Client: The target is an ABC transporter C-terminal domain-containing protein from Akkermansia.

Target sequence: MERDQALASSAASAVSGAADPGAGADRKARRRMEAEIRQKKARLLRPLQEKLEQLEAEIARLETEKTEIASQLERPEVAADTEAVMELTTRFQQADRQLETCFTQWADLSEKIEETEARIEEEAERNVSGN

Starting nanobody, numbered sequentially along the chain: QVQLQESGGGLVQSGGSLRLSCAASRNIPPLNTMGWYRQAPGNQRELVASILPQFATWYVDSVKGRFTISRDIAENTVYLQMNSLNPEDTAVYYCKGEKTENGENQFYWGKGTQVTVSS

The two are predicted to dock like this:
């Protein structure tokens, strides 16, 4: 945040008692800061959020695959076929391992996004306070 | 403006249970992913549990088998059932929500609710 406090202060020194000239400058400064925060979030967070969406889509795909396999295993003609059961169980376990990897990546990325958000907000708060 | 509101925190003895709730304000659209973070004094905020689209759930290892996340889509509310609590679960618990729309993500945070587990 630019240190336009002096400009806002000089505008606030206007002698009119009917209007507060500083009120307009305060709203403009707030809008500018809000725009700067949005731009920083878009630059730093968007690539992470896009990766998160990809991970969430892969997680959804794997969960659907597990559900479909479980449904097949409930069919009597499949359950009676020992080789089909072994193949489906193997695929189910493989999907589970892939899910574990995806969730590890998803959790790490989720925490990185939270940390980045917190840092942007901390920096914005310091700029408002003039520190 | 309160966008997500947590409730259900408090003081409980070790081995006890608590149920946290997090409700989105009426003007918040239905969220895709909802979850819980926690922060103990001196520590970074830690992801605890999350419920994703298609009801996929994730839990940090330290709470697996003890905590259960669930949601009520119609009420735009997420719950965290916390059983077999121990003093290491003491923290402020924060609700987080995510809405993805037109390729853009919006994140929503609650203000937190204190959970204290005494020995």
């Amino acid at each position: 945040m630019e240190r336009d406090q002096a400009l806002a202060s000089s505008a606030a020194s206007a002698v009119s008692g009917a209007a507060d000239p500083g009120a307009g400058a305060d709203r403009k400064a707030r809008r500018r800061m809000e725009a700067e925060i949005r731009q920083k979030k878009a630059r730093l967070l968007r690539p992470l959020q896009e990766k998160l969406e990809q991970l969430e889509a892969e997680i959804a795909r794997l969960e659907t695959e597990k559900t479909e396999i479980a449904s097949q295993l409930e069919r009597p003609e499949v359950a009676a076929d020992t080789e089909a059961v072994m193949e489906l169980t193997t695929r189910f376990q493989q999907a589970d391992r892939q899910l574990e990897t995806c969730f590890t990546q998803w959790a790490d990325l989720s925490e990185k996004i939270e940390e980045t958000e917190a840092r942007i907000e901390e920096e914005a708060e310091r700029n408002v306070s003039g520190n | 403006q309160v966008q997500l509101q947590e409730s259900g925190g408090g003081l409980v003895q070790s081995g006890g249970s608590l149920r946290l709730s997090c409700a989105a304000s009426r003007n918040i659209p239905p969220l895709n992913t909802m979850g819980w973070y926690r922060q103990a004094p001196g520590n970074q905020r830690e992801l605890v549990a999350s419920i994703l689209p298609q009801f996929a759930t994730w839990y940090v290892d330290s709470v697996k088998g003890r905590f259960t996340i669930s949601r009520d889509i119609a009420e735009n509310t997420v719950y965290l059932q916390m059983n077999s609590l121990n003093p290491e679960d003491t923290a402020v618990y924060y609700c987080k929500g995510e809405k993805t729309e037109n390729g853009e993500n919006q994140f929503y945070w609650g203000k937190g609710t204190q959970v204290t587990v005494s020995s």

Consultant: Every structure and binding effect discussed here is computed rather than measured.

Client: Binder Leu52, in CDR2, packs against target Ile59, Phe103 and Trp106. Should Leu52Met bind worse than the starting design?

Consultant: Yes, it is predicted to bind worse. Methionine reaches the same three residues, but binder Leu47 loses its contacts with target Glu111, and binder Phe107 leaves target Glu117. Those losses may outweigh a new hydrogen bond from binder Asn105 to the target's Gln49 backbone. The starting design remains the incumbent.

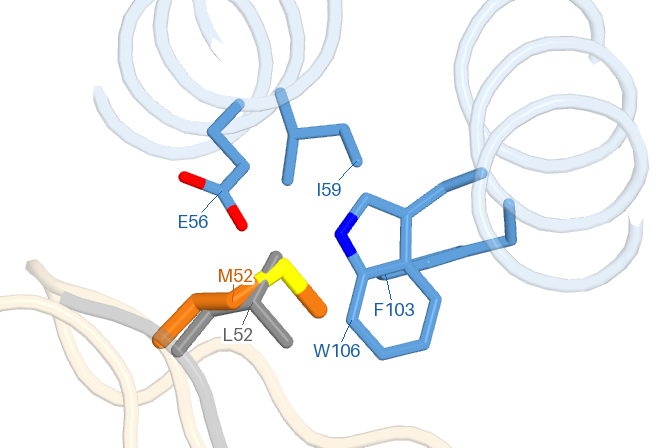
Leu52Met beside target Glu56, Ile59, Phe103 and Trp106, with the old side chain gray, the new one orange and target residues blue. Each close-up shows one of several predicted models, with close polar atoms joined by dashes; the discussion ignores those that don't recur across predictions.

Client: Is Thr33Asn + Glu98Ile likely to strengthen binding? Binder Thr33, in CDR1, grazes target Glu56 and Trp106, while Glu98, in CDR3, sits near the like charge of that Glu56.

Consultant: No, it probably weakens binding greatly, and both edits are dropped. No reliable pose emerges. Removing a repulsion sounds helpful, but with two simultaneous edits I cannot say which does the damage.

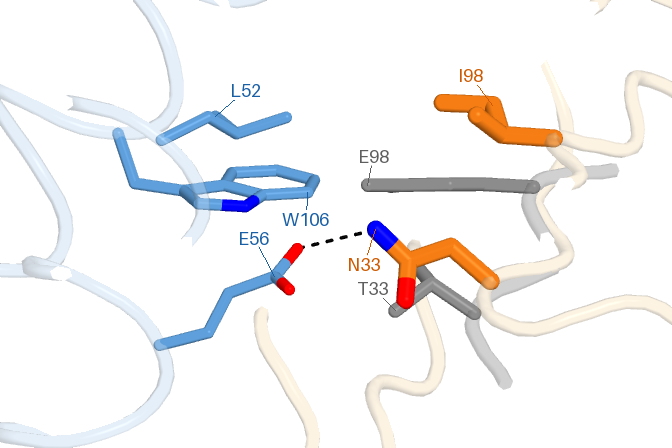
Thr33Asn + Glu98Ile with target Leu52, Glu56 and Trp106.

Client: Assess whether Thr57Met + Asn105Ile gains or loses affinity. Binder Thr57, in CDR2, only brushes target Phe103, and Asn105, in CDR3, rests on target Gln49.

Consultant: It is likely to gain affinity, and it becomes the incumbent. Met57 still only brushes Phe103, while Ile105 packs against the target's own Leu52 and Glu53. A branched hydrocarbon plausibly suits that leucine better than an amide does, though neither edit is tested alone.

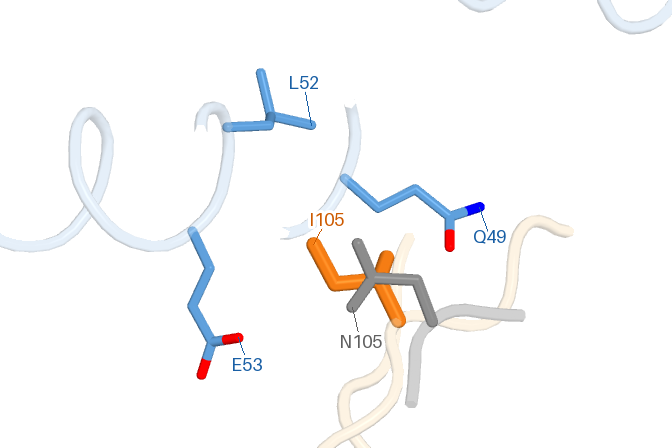
Asn105Ile with target Gln49, Leu52 and Glu53.

Client: Binder Trp58, in CDR2, lies against target Phe103, Trp106 and Ala107. Would you classify Trp58His as affinity-enhancing, affinity-reducing or neutral?

Consultant: Strongly affinity-reducing in the prediction, so Trp58 stays. The mutant has no dependable placement on the target. Histidine is aromatic, but its smaller, more polar ring probably cannot cover this hydrophobic patch as tryptophan does.

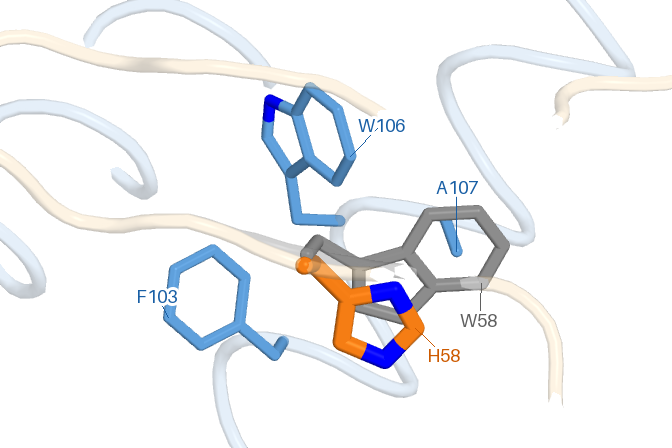
Trp58His laid onto the earlier design's pose, with target Phe103, Trp106 and Ala107.

Client: Quick question: does Glu98Met make the nanobody bind better? It replaces the glutamate next to target Glu56.

Consultant: No, modelled binding is worse, and Glu98 is retained. Met98 packs on target Gln49, and the pose shifts. Binder Lys96 gains a salt bridge to target Glu117, but framework residues Tyr37, Arg45 and Leu47 lose contacts with target Ser110, Glu114 and Ala107, respectively. Relieving the repulsion apparently does not pay for the rearrangement.

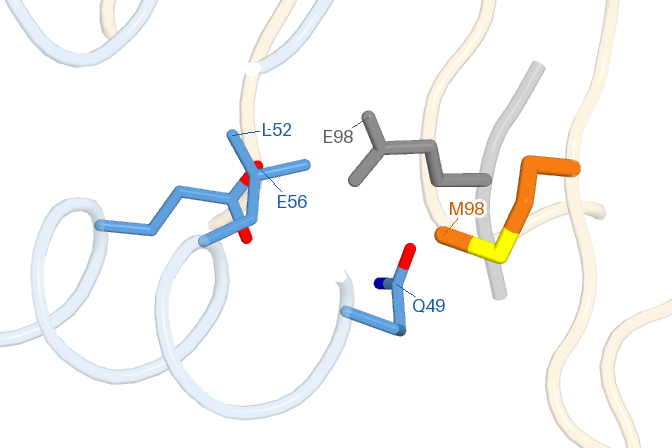
Glu98Met with target Gln49, Leu52 and Glu56.

Client: Could Glu104Gln + Phe107Leu weaken the interaction? In CDR3, Glu104 forms a salt bridge with target Arg46, and Phe107 packs on target Gln49, Leu52 and Ile113.

Consultant: Unlikely; predicted binding stays similar, and the incumbent stands. Gln104 makes only glancing contacts, and Leu107 packs on target Glu117 instead. Binder Thr100 and the Ile105 backbone gain hydrogen bonds to target Gln49, which may offset the lost bridge and packing.

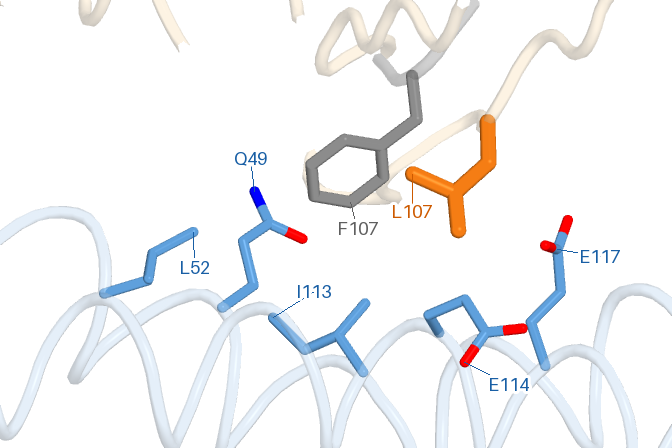
Phe107Leu with target Gln49, Leu52, Ile113, Glu114 and Glu117.

Client: Should Gln54Glu + Glu104His bind worse than the incumbent? Binder Gln54, in CDR2, contacts target Ala60, and Glu104 has its bridge to target Arg46.

Consultant: No, it should bind about the same, so neither edit is adopted. Glu54 keeps the Ala60 contact, as its similar shape would suggest, while His104 just skims target Arg46 and Glu53. The bridge again looks dispensable, perhaps because exposed charges are already well solvated by water.

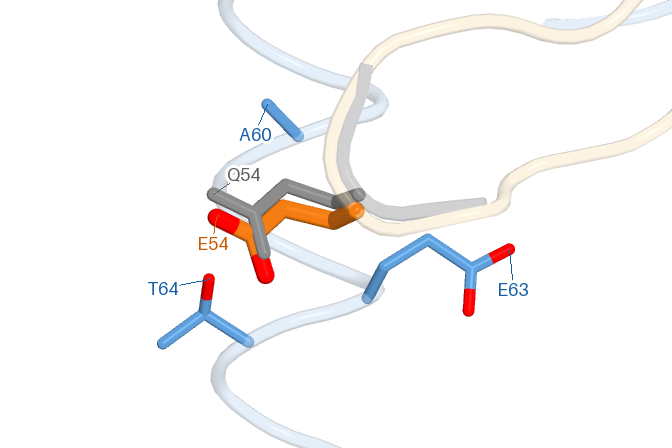
Gln54Glu with target Ala60, Glu63 and Thr64.

Client: Binder Ala56, in CDR2, sits against target Glu63 and Phe103 in the incumbent. Is Ala56Tyr likely to strengthen binding?

Consultant: No, it probably weakens it, and alanine stays. Tyrosine keeps the Glu63 contact but loses Phe103. I infer that a methyl group tucks in at the edge of the aromatic patch where a large ring cannot.

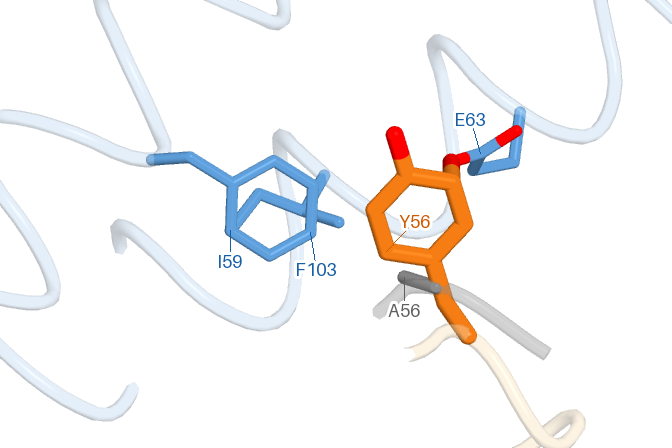
Ala56Tyr with target Ile59, Glu63 and Phe103.

Client: Is Thr33Phe + Leu52Ile likely to gain or lose affinity? Binder Thr33 lightly touches target Glu56 and Trp106, and binder Leu52 sits on target Ile59, Phe103 and Trp106.

Consultant: It is likely to lose a great deal, and it is discarded. No trustworthy complex is predicted. A bulky ring at 33 could crowd the area around target Trp106, or branching near the backbone at 52 could spoil the fit; this pair cannot separate those explanations.

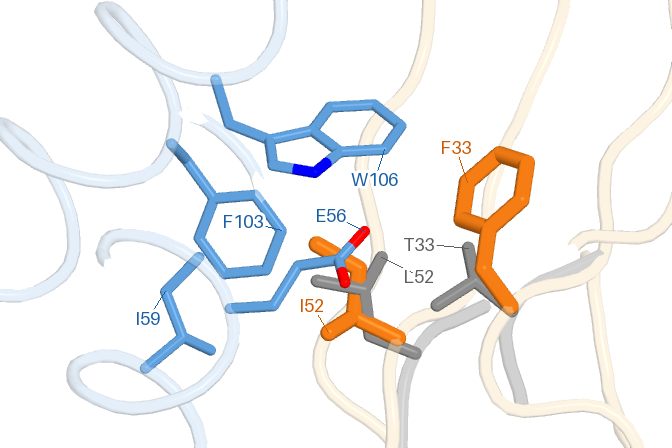
Thr33Phe + Leu52Ile with target Glu56, Ile59, Phe103 and Trp106.

Client: How would you classify Thr33Ala alone, given the threonine's faint contact with target Glu56 and Trp106?

Consultant: Affinity-reducing, by prediction, so Thr33 is kept. Alanine makes no consistent contact with the target. Threonine's hydroxyl and modest bulk may suit a spot between an acid and an aromatic ring, even when its contacts look marginal.

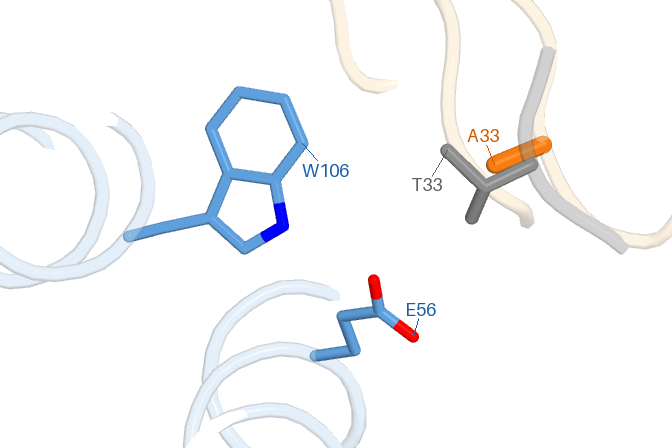
Thr33Ala with target Glu56 and Trp106.

Client: Does Trp58Asp improve binding? This replaces the binder's ring on target Phe103, Trp106 and Ala107.

Consultant: No, computed binding is far worse, and the incumbent is unchanged. As with histidine, no convincing pose appears. Aspartate removes the broad nonpolar surface and brings a charge to a hydrophobic patch, so both substitutions point to a need for tryptophan's size and character.

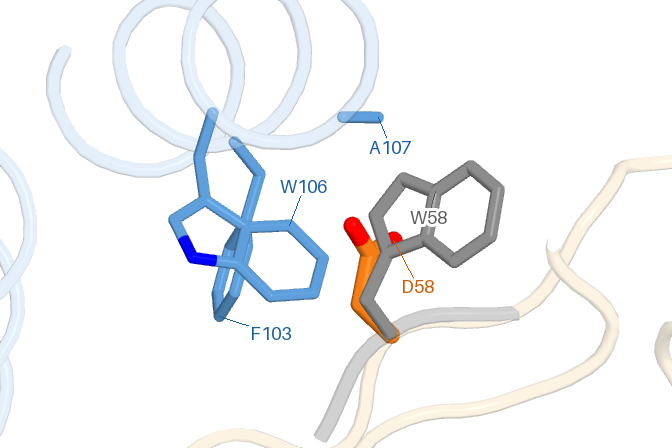
Trp58Asp laid onto the earlier design's pose, with target Phe103, Trp106 and Ala107.

Client: Binder Phe107 contacts target Gln49, Leu52 and Ile113. Could Phe107Tyr weaken the interaction?

Consultant: Yes, it likely does, and it is set aside. Tyrosine keeps Gln49 and Ile113, but both it and binder Ile105 lose contact with target Leu52. The added hydroxyl may be awkward on the end of so large a ring, nudging the loop off that leucine.

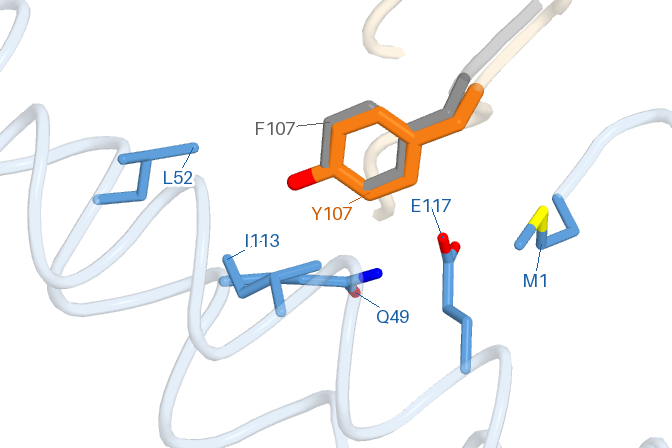
Phe107Tyr with target Met1, Gln49, Leu52, Ile113 and Glu117.

Client: And should Phe107Ser, replacing that same ring on target Gln49, Leu52 and Ile113, bind worse than the incumbent?

Consultant: No, it is expected to bind about the same, which leaves Phe107 in place. Serine hardly reaches target Glu117, binder Thr100 gains packing on target Glu53, and binder Glu104 loses its salt bridge. The contacts do not really explain this tolerance, but the ring appears optional.

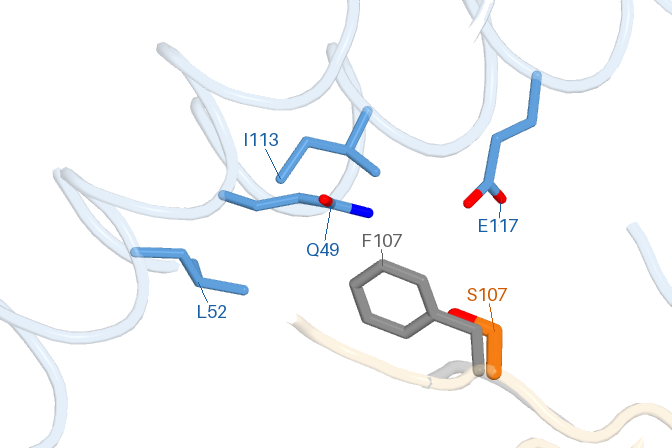
Phe107Ser with target Gln49, Leu52, Ile113 and Glu117.

Client: Is Lys96Glu likely to strengthen binding? Binder Lys96, at the base of CDR3, makes only a passing contact with target Ser110.

Consultant: No, it probably weakens binding severely, so lysine stays. The mutant finds no credible pose. The target's Glu114 and Glu117 lie along the same helix as Ser110, so reversing the charge plausibly swaps attraction for repulsion. Charge can matter without close packing.

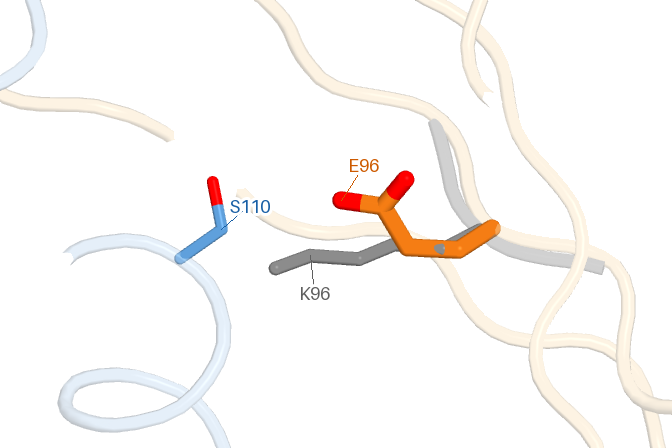
Lys96Glu laid onto the earlier design's pose, with target Ser110.

Client: Binder Ser50, in CDR2, packs against target Trp106. Assess whether Ser50Asp gains or loses affinity.

Consultant: It is likely to lose heavily, and Ser50 remains. The prediction cannot settle on a bound arrangement. A carboxylate pressed against the tryptophan would probably give up its surrounding water without finding a compensating partner, whereas serine is small and neutral.

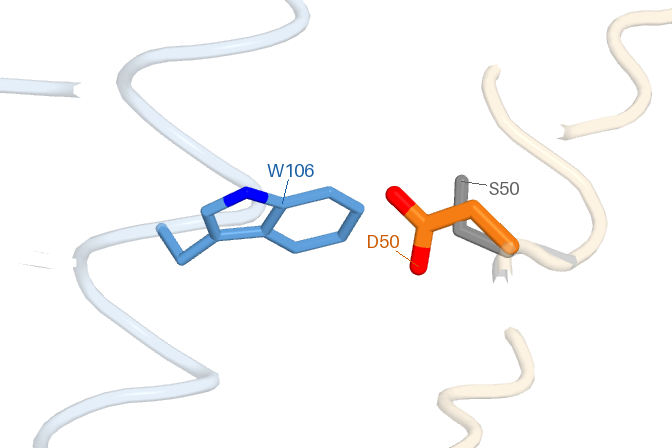
Ser50Asp laid onto the earlier design's pose, with target Trp106.

Client: Classify Leu52Met on the incumbent, which now carries Met57 and Ile105. The binder's leucine still contacts target Ile59, Phe103 and Trp106.

Consultant: Predicted to be affinity-enhancing, and this mutant becomes the incumbent. Met52 keeps those partners and adds target Glu56. The pose shifts: binder Thr33 hydrogen-bonds to that Glu56, Lys96 bridges to target Glu117, and Glu98 packs on target Gln49, though some framework contacts go. The same edit fared worse on the starting design, so methionine's flexible reach seems useful only with one or both of the intervening edits.

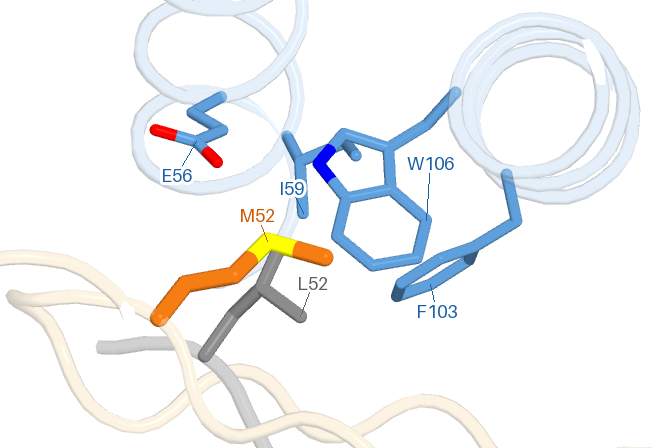
Leu52Met with target Glu56, Ile59, Phe103 and Trp106.

Client: Does Asn32Arg + Glu104Phe make it bind better? Binder Asn32, in CDR1, has no persistent target contact, and Glu104 now just grazes target Arg38.

Consultant: No, modelled binding is much worse, and the pair is dropped. Arg32 forms a salt bridge with target Glu56, and Phe104 packs on target Lys41, Ala42 and Leu45. But the pose moves, breaking the bridges from binder Arg45 to target Glu114 and from binder Lys96 to target Glu117. The new contacts may come at the expense of more valuable ones.

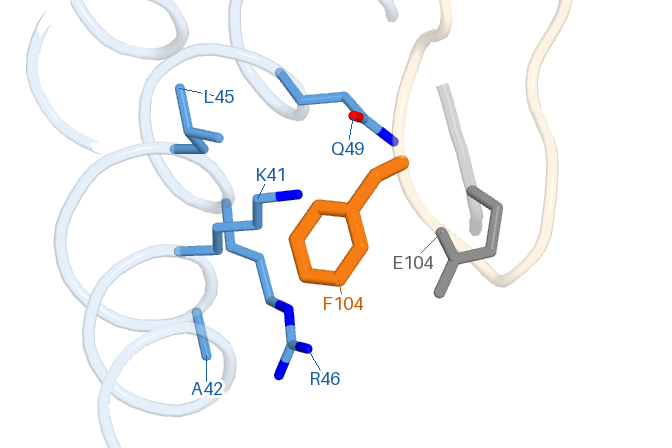
Glu104Phe, with the old binder laid onto the new pose, beside target Lys41, Ala42, Leu45, Arg46 and Gln49.

Client: Could Asn32Arg by itself weaken the interaction, given that the asparagine has no steady partner?

Consultant: Yes, it likely weakens it greatly, so Asn32 stays. Arginine again pairs with target Glu56 and the pose shifts. Binder Met52 loses that glutamate, binder Glu98 comes close to its like charge, and binder Lys96 loses target Glu117. This edit is thus enough for a large predicted loss without Phe104, probably because its bridge draws the binder out of a better arrangement.

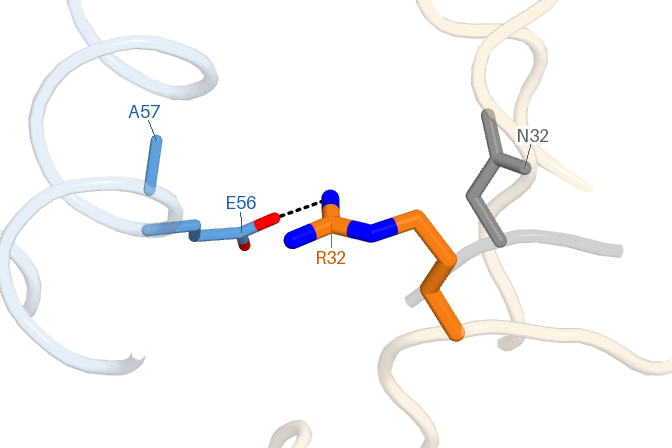
Asn32Arg with target Glu56 and Ala57.

Client: Which design comes out best overall?

Consultant: The one carrying Leu52Met + Thr57Met + Asn105Ile. It is predicted to bind far better than the starting design, with a confidently modelled interface.

Final sequence: QVQLQESGGGLVQSGGSLRLSCAASRNIPPLNTMGWYRQAPGNQRELVASIMPQFAMWYVDSVKGRFTISRDIAENTVYLQMNSLNPEDTAVYYCKGEKTENGEIQFYWGKGTQVTVSS

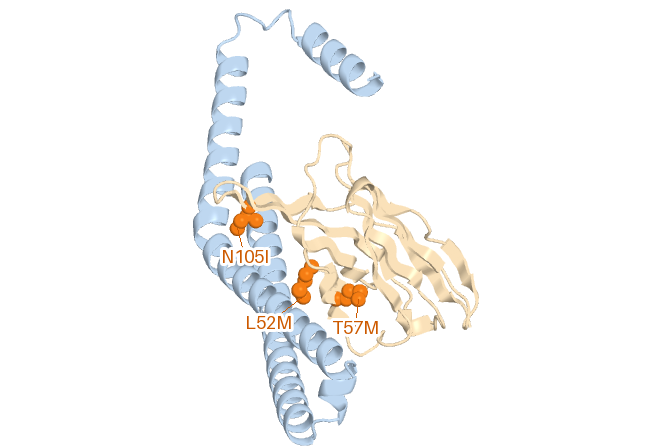
The whole final complex, with the target pale blue, the binder pale orange and side chains that differ from the start as orange spheres.

Client: What does this target want from a binder?

Consultant: The predictions favor close, uncharged packing on the helical patch formed by target Ile59, Phe103, Trp106 and Ala107. The binder supplies it with a large aromatic Trp58, a small neutral Ser50, framework Leu47 and, when Met57 and Ile105 are present, a flexible Met52. Hydrophobic Ile105 covers target Leu45, Arg46 and Gln49 in the final pose.

Around that core, they favor partners for the target's acids: binder Thr33 hydrogen-bonding to Glu56, and positive Arg45 and Lys96 bridging to Glu114 and Glu117, supported by framework Tyr37 and Trp109. Binder positions 54, 104 and 107 look more forgiving, although tyrosine at 107 is disfavored.

The binder edits to avoid are acids at 50, 58 or 96, a smaller ring at 58, tyrosine at 56, alanine at 33, methionine at 98 and arginine at 32. A new salt bridge or a relieved repulsion is not enough by itself; the predictions favor edits that suit the pose as a whole.